Researcher: The target is bacterial small ribosomal subunit protein bS16: MLTIRLSRIGKKKKPYYRVVVIERTRPRDGRVKEAVGTYDPLKKPAEIKLDAERIKHWIGLGAQPSDTVRSFLRQQKIA

The starting nanobody, numbered sequentially, is: QVQLVESGGGLVQAGDSLRLACAASGITGGILTRGWFRQAPGKEREYIARINWIGGSTYYADSVKGRYTISRDNAKNTAYLQMNSLKPEDTANYYCAASDYDDGTPRPSDYDYWGQGTQVTVSS

Modelled complex:
Amino acid sequence: MLTIRLSRIGKKKKPYYRVVVIERTRPRDGRVKEAVGTYDPLKKPAEIKLDAERIKHWIGLGAQPSDTVRSFLRQQKIA
Amino acid sequence: QVQLVESGGGLVQAGDSLRLACAASGITGGILTRGWFRQAPGKEREYIARINWIGGSTYYADSVKGRYTISRDNAKNTAYLQMNSLKPEDTANYYCAASDYDDGTPRPSDYDYWGQGTQVTVSS
């Protein structure tokens, strides 16, 4: 099962995320297929960078975006 | 460096309603899931509900579906649990929990932050 979700890569006091296509196994475990964006919640406004073409490609192959990623896609008018 | 503080517990009668609140403080920008669990004496901690903090989707355990509503107030950095039609079997210590995991789960081990708990007692 492929998903597109946030994966935290920042330190405890510095949250920072990749948007990743990943095999669904455990919440914090799994093999990343591709990094397709970033999310920096500490910027003002929060910074959301998405690779729309790669995300659409993976969705077309059946990857399921998380609720957070779906919200980002709507916000940036990608899907 | 996240602190969760529950409030709103108490003693009520069967059929009553009660609203729990969970205020978060600290560096909360990376918290993507907030949830509620409960634990009755001698039992394991039971999943109740969770909310995706950014997207707003809600999820419920079957035992409370239709009676409980989880919601959020982003400005107050607070999650709520509205509990309606309370039954004696809902008696438990209710815990707020939070995770930096985007897709949150019903498993307690997937939550990094926990509140102290607030007691809800439902008398017959």

Modeller: All structures and binding changes here are computed rather than measured, reflecting how a structure prediction model rates each variant's interface.

Researcher: What does the first round, G55A/R107M, do?

Modeller: It is expected to give a stronger binder, and becomes the running best. In CDR2, Ala55 rests against the target's Asp67, which gains a hydrogen bond from binder Tyr59 but loses those from the loop's backbone. In CDR3, Met107 removes a positive charge near target Arg26. Either better packing or less repulsion could be responsible.

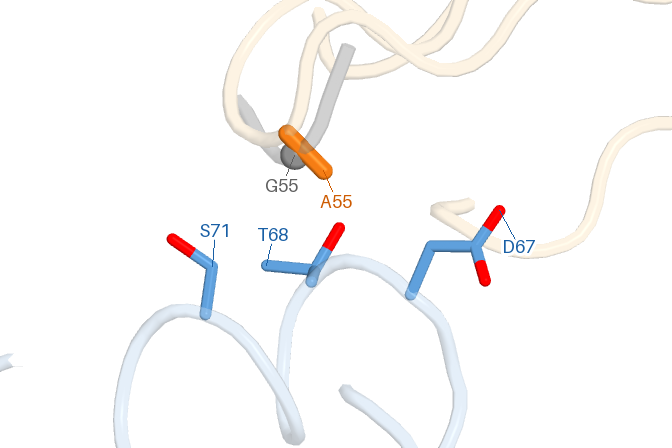
G55A beside target Asp67, Thr68 and Ser71, with the old side chain gray, the new orange and target residues blue. In every panel, a dashed line is a polar contact in that particular model; only those that persist from model to model count as bonds in the text.

Researcher: And Y113R, in CDR3?

Modeller: Predicted binding is about the same, so Tyr113 stays. It only grazes the target's Arg8, and arginine finds no lasting partner.

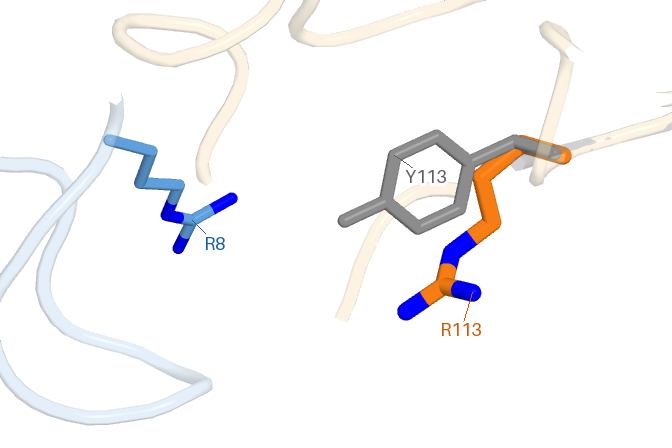
Y113R with target Arg8.

Researcher: What about I54Y/D103W, in CDR2 and CDR3?

Modeller: A far weaker binder is expected. Ile54 lies against the target's Tyr39, Thr68 and Phe72, while Asp103 forms a salt bridge with its Arg5. The variant cannot be placed reliably, so crowding by the larger rings is only a guess.

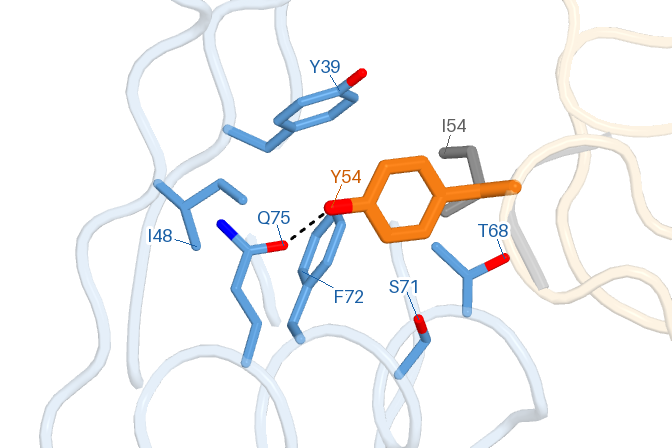
I54Y among target Tyr39, Thr68 and Phe72.

Researcher: How does I27Y/Y101E fare?

Modeller: It is expected to bind about as well as the running best, and is not kept. In CDR1, Tyr27 retains isoleucine's contact with target Lys13 but not Pro15. In CDR3, Glu101 gives up tyrosine's packing against target Arg28 and merely brushes Arg5.

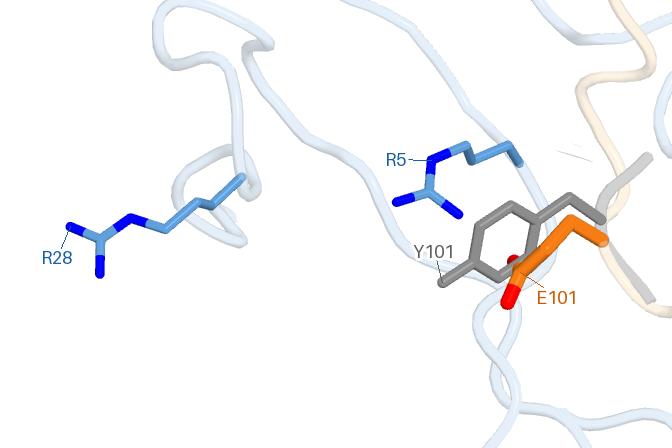
Y101E with target Arg5 and Arg28.

Researcher: Next is A55G/D103V.

Modeller: That is expected to be a much weaker binder. Restoring glycine loosens that position's contact with target Asp67, and binder Tyr59 loses its hydrogen bond there. Val103 touches target Arg5 but cannot replace aspartate's salt bridge. Either mutation may account for the drop.

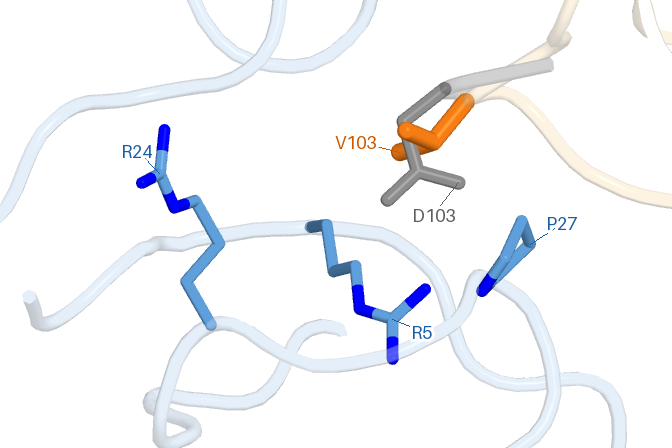
D103V near target Arg5, Arg24 and Pro27.

Researcher: What happens with T105I, in CDR3?

Modeller: No real change in binding is expected, and threonine stays. Isoleucine loses the contact with the target's Pro27, which suggests that this contact contributes little.

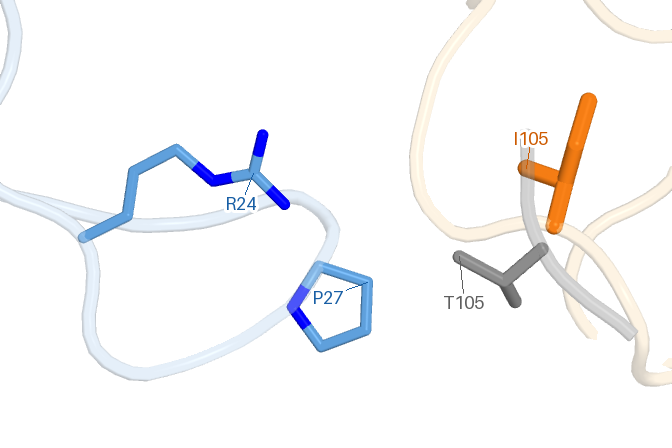
T105I with target Arg24 and Pro27.

Researcher: And G29N/I54F?

Modeller: The prediction is a weaker binder. In CDR1, Asn29 settles against the target's Pro41 and Leu42, where glycine made little contact. Phe54, however, only skims the patch around target Tyr39 and Thr68 that isoleucine covered. This round cannot separate the two effects.

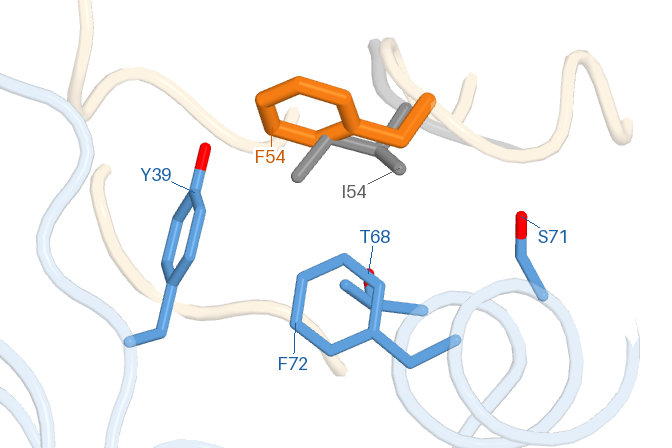
I54F among target Tyr39, Thr68, Ser71 and Phe72.

Researcher: What does D100L/Y101E do in CDR3?

Modeller: This variant is expected to be a stronger binder, and both mutations join the running best. Leu100 gives up aspartate's salt bridge to target Arg8, but lies against both Arg8 and Lys12, and its backbone hydrogen bonds to target Tyr17. Glu101 takes over the Arg8 salt bridge in place of tyrosine's contact with target Arg28. Arginine and lysine have long hydrocarbon stems, so the pair plausibly adds nonpolar contact while still matching the charge.

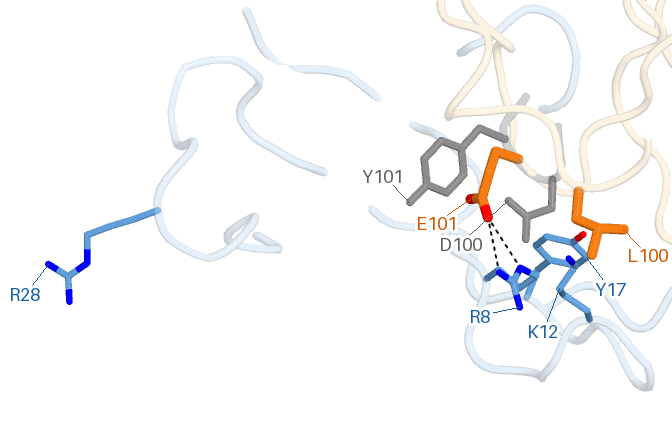
D100L/Y101E with target Arg8, Lys12, Tyr17 and Arg28.

Researcher: What about I54F alone, on this new background?

Modeller: Expected binding is essentially unchanged, so Ile54 remains. Phenylalanine keeps the contact with target Phe72, trades Thr68 for Tyr39, and hydrogen bonds through its backbone to Ser71. Here the patch seems to accept either hydrophobic side chain.

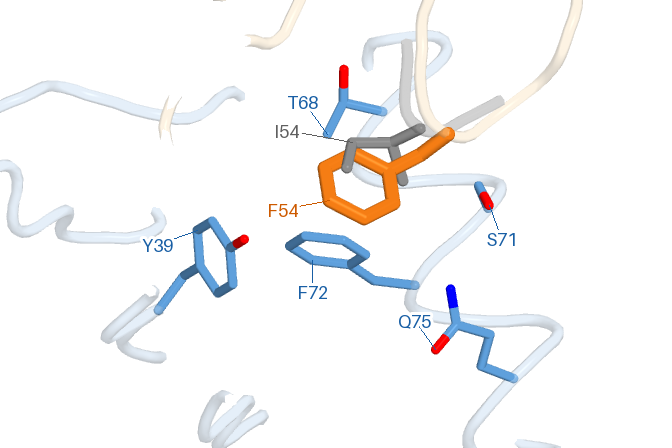
I54F beside target Tyr39, Thr68, Ser71 and Phe72.

Researcher: Then N52L/Y113D?

Modeller: It is expected to be a weaker binder. In CDR2, leucine cannot make asparagine's hydrogen bond to target Thr68. Asp113 loses the packing and hydrogen bond that Tyr113 now makes with target Lys12. Binder Asp102 also loses its bonds to target Leu6 and Ser66, so the disturbance appears to spread.

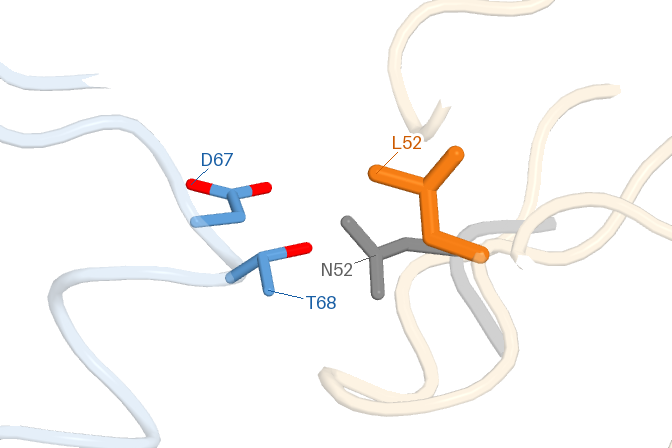
N52L with target Asp67 and Thr68.

Researcher: How does A55S/D102N compare?

Modeller: A far weaker binder is predicted. Ser55 swaps packing for a hydrogen bond with target Asp67. In CDR3, Asp102 hydrogen bonds to the target's Ser66, Thr68 and Leu6 backbone, and asparagine keeps none of this. A carboxylate accepts hydrogen bonds on both oxygens, whereas an amide replaces one with a donor. That makes D102N the likelier cause, though it is not isolated.

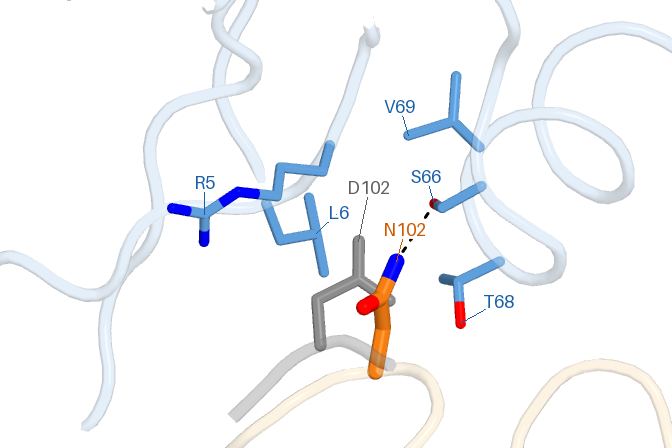
D102N among target Arg5, Leu6, Ser66 and Thr68.

Researcher: And G29Y/D112Y?

Modeller: This too is expected to be a much weaker binder. Tyr29 adds contact with the target's Pro41 and Leu42. In CDR3, Tyr112 still touches target Lys12, but the backbone hydrogen bond goes, as does a negative charge that probably suits the lysine.

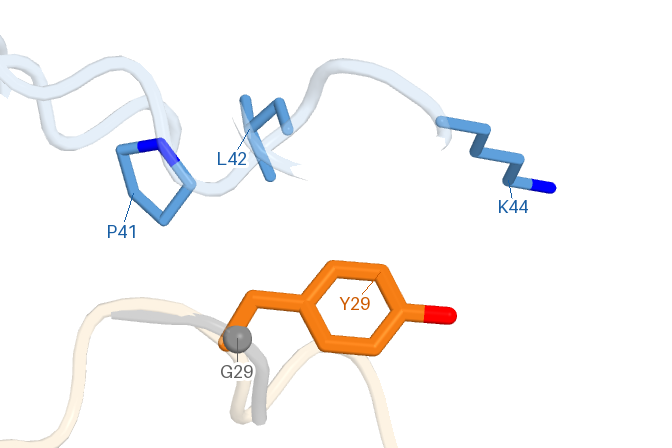
G29Y near target Pro41, Leu42 and Lys44.

Researcher: What comes of L32S/N52Y?

Modeller: The expectation is a far weaker binder, with no dependable placement on the target. In the running best, CDR1's Leu32 nestles against target Leu6 and Tyr17, and Asn52 bonds to target Thr68. Shrinking one and enlarging the other may undo both interactions.

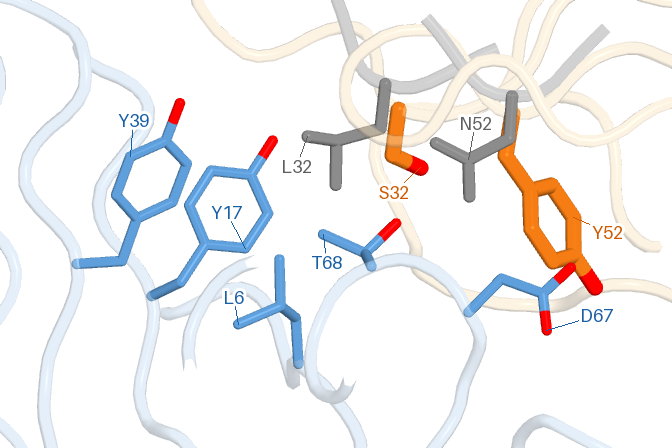
L32S/N52Y with target Leu6, Tyr17, Asp67 and Thr68.

Researcher: And N52R/D112Y?

Modeller: Again, a much weaker binder is expected. Arg52 drops the hydrogen bond to target Thr68 and hardly reaches Asp67, despite their opposite charges. Tyr112 again lacks the backbone bond to target Lys12. Every replacement of Asn52 or Asp112 so far has fared poorly, though always alongside another mutation.

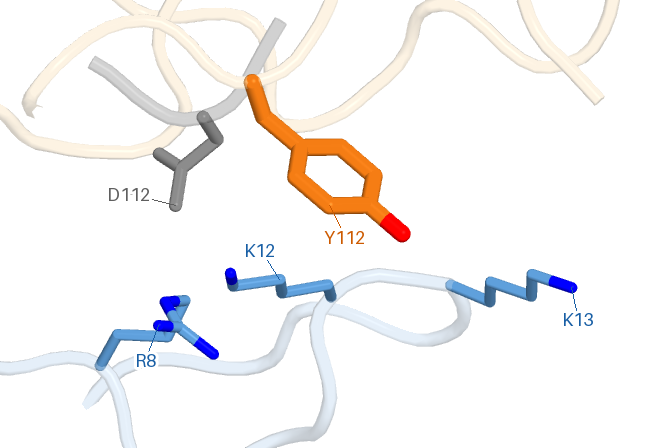
D112Y near target Arg8, Lys12 and Lys13.

Researcher: What about L32V/S57R?

Modeller: Predicted binding stays level, and neither is kept. The shorter Val32 draws back from target Leu6 and Tyr17. In CDR2, Arg57 turns serine's hydrogen bond with target Asp67 into a salt bridge, but comes near the target's positive Arg70. Gains and losses may cancel.

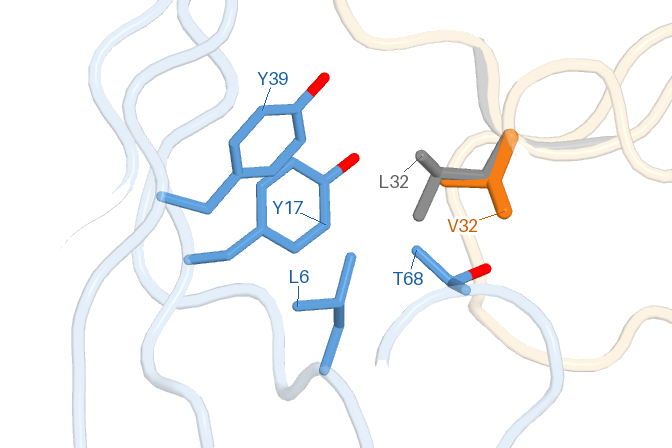
L32V among target Leu6, Tyr17, Tyr39 and Thr68.

Researcher: How does G29Y/D103G do?

Modeller: It is expected to be a weaker binder. Tyr29 again leans on target Pro41 and Leu42, while Gly103 loses only a faint contact with target Ser66. The contacts don't explain the decline.

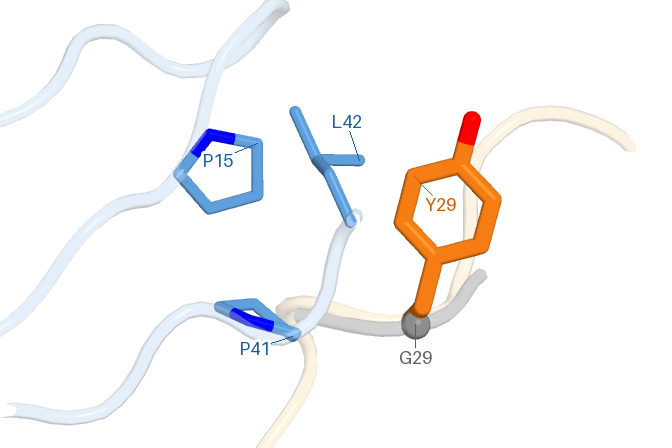
G29Y with target Pro15, Pro41 and Leu42.

Researcher: And G29L by itself?

Modeller: A weaker binder is expected, this time from position 29 alone. Leucine gains contact with target Pro41, but binder Glu101 switches its salt bridge from target Arg8 to Arg5, and binder Tyr113 comes away from target Lys12. A side chain here may shift the nanobody or restrict a loop shape that glycine allows, which would also fit the asparagine and tyrosine variants.

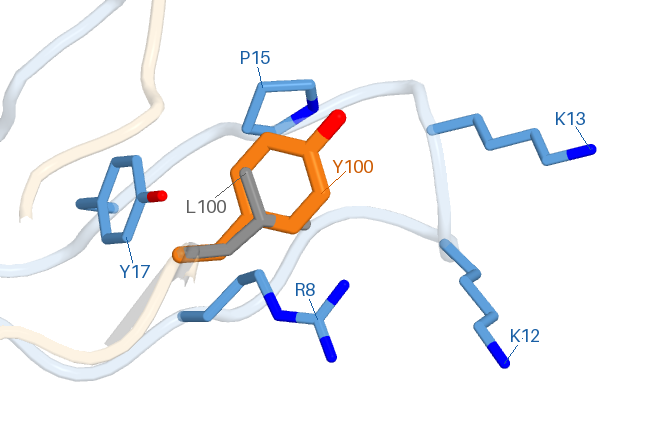
L100Y near target Arg8, Lys12, Pro15 and Tyr17.

Researcher: That takes G29L out of turn, since Y59E/L100Y comes just before it, on the same running best. What does that pair do?

Modeller: It is expected to bind about equally well. Glu59 loses tyrosine's hydrogen bond to target Asp67. Tyr100 keeps target Arg8 and Tyr17 but trades Lys12 for Pro15, and binder Glu101 loses its salt bridge. Why these losses cost so little is unclear. Neither this pair nor G29L is carried forward.

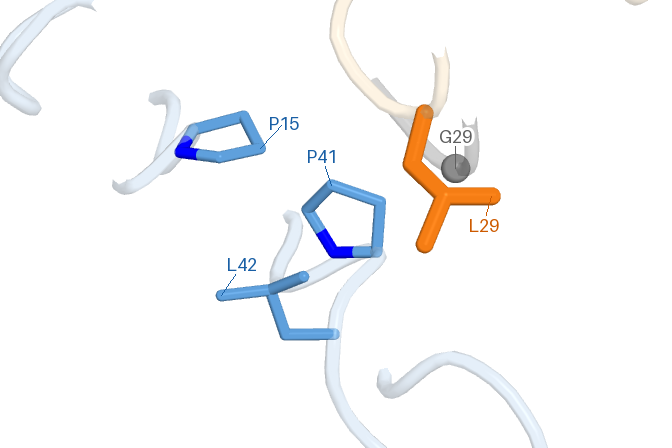
G29L with target Pro15, Pro41 and Leu42.

Researcher: What does G104V do, in CDR3?

Modeller: It is expected to be a stronger binder and becomes the running best. Neither glycine nor valine keeps in touch with the target, so the contacts offer no explanation. Valine might stiffen the loop that carries Asp102.

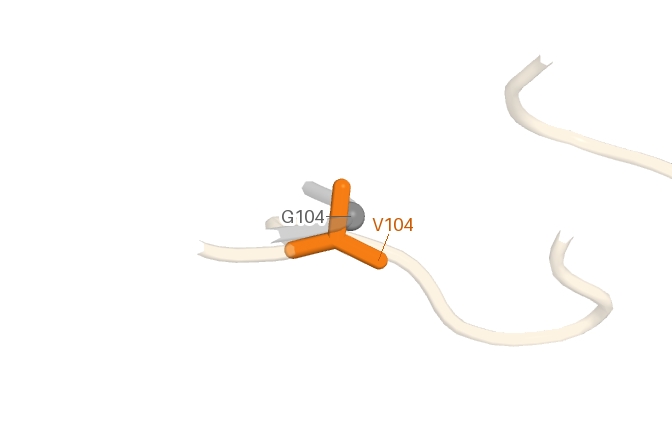
G104V, with no target residue close enough to be drawn.

Researcher: Which design is best overall?

Modeller: The one carrying G55A/D100L/Y101E/G104V/R107M, which has a confidently predicted interface and is expected to be a far stronger binder than the start: QVQLVESGGGLVQAGDSLRLACAASGITGGILTRGWFRQAPGKEREYIARINWIAGSTYYADSVKGRYTISRDNAKNTAYLQMNSLKPEDTANYYCAASLEDDVTPMPSDYDYWGQGTQVTVSS

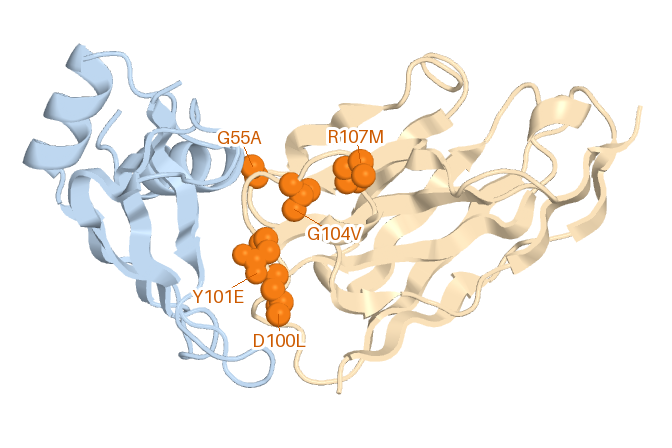
The final complex, with the target pale blue, the binder pale orange and side chains that differ from the start as orange spheres.

Researcher: So what does this target want from a binder?

Modeller: The predictions favor an aspartate at binder position 102, bonded to the target's Leu6 backbone, Ser66 and Thr68. Around target Arg8 and Lys12, they favor a mix of nonpolar and acidic side chains: leucine or tyrosine at 100, with Glu101 and Asp112. Hydrophobic residues at 32 and 54 cover the target's Leu6, Tyr17 and Phe72. Binder Asn52 bonds to target Thr68, while Ala55, Ser57 and Tyr59 gather around target Asp67. Away from direct contact, valine is favored at 104, and possibly a neutral residue at 107.

They disfavor anything tried in place of Gly29. Variants that replace Asn52, Asp102, Asp103 or Asp112, or put serine at 32, are also expected to be weaker binders, although that evidence comes from paired mutations.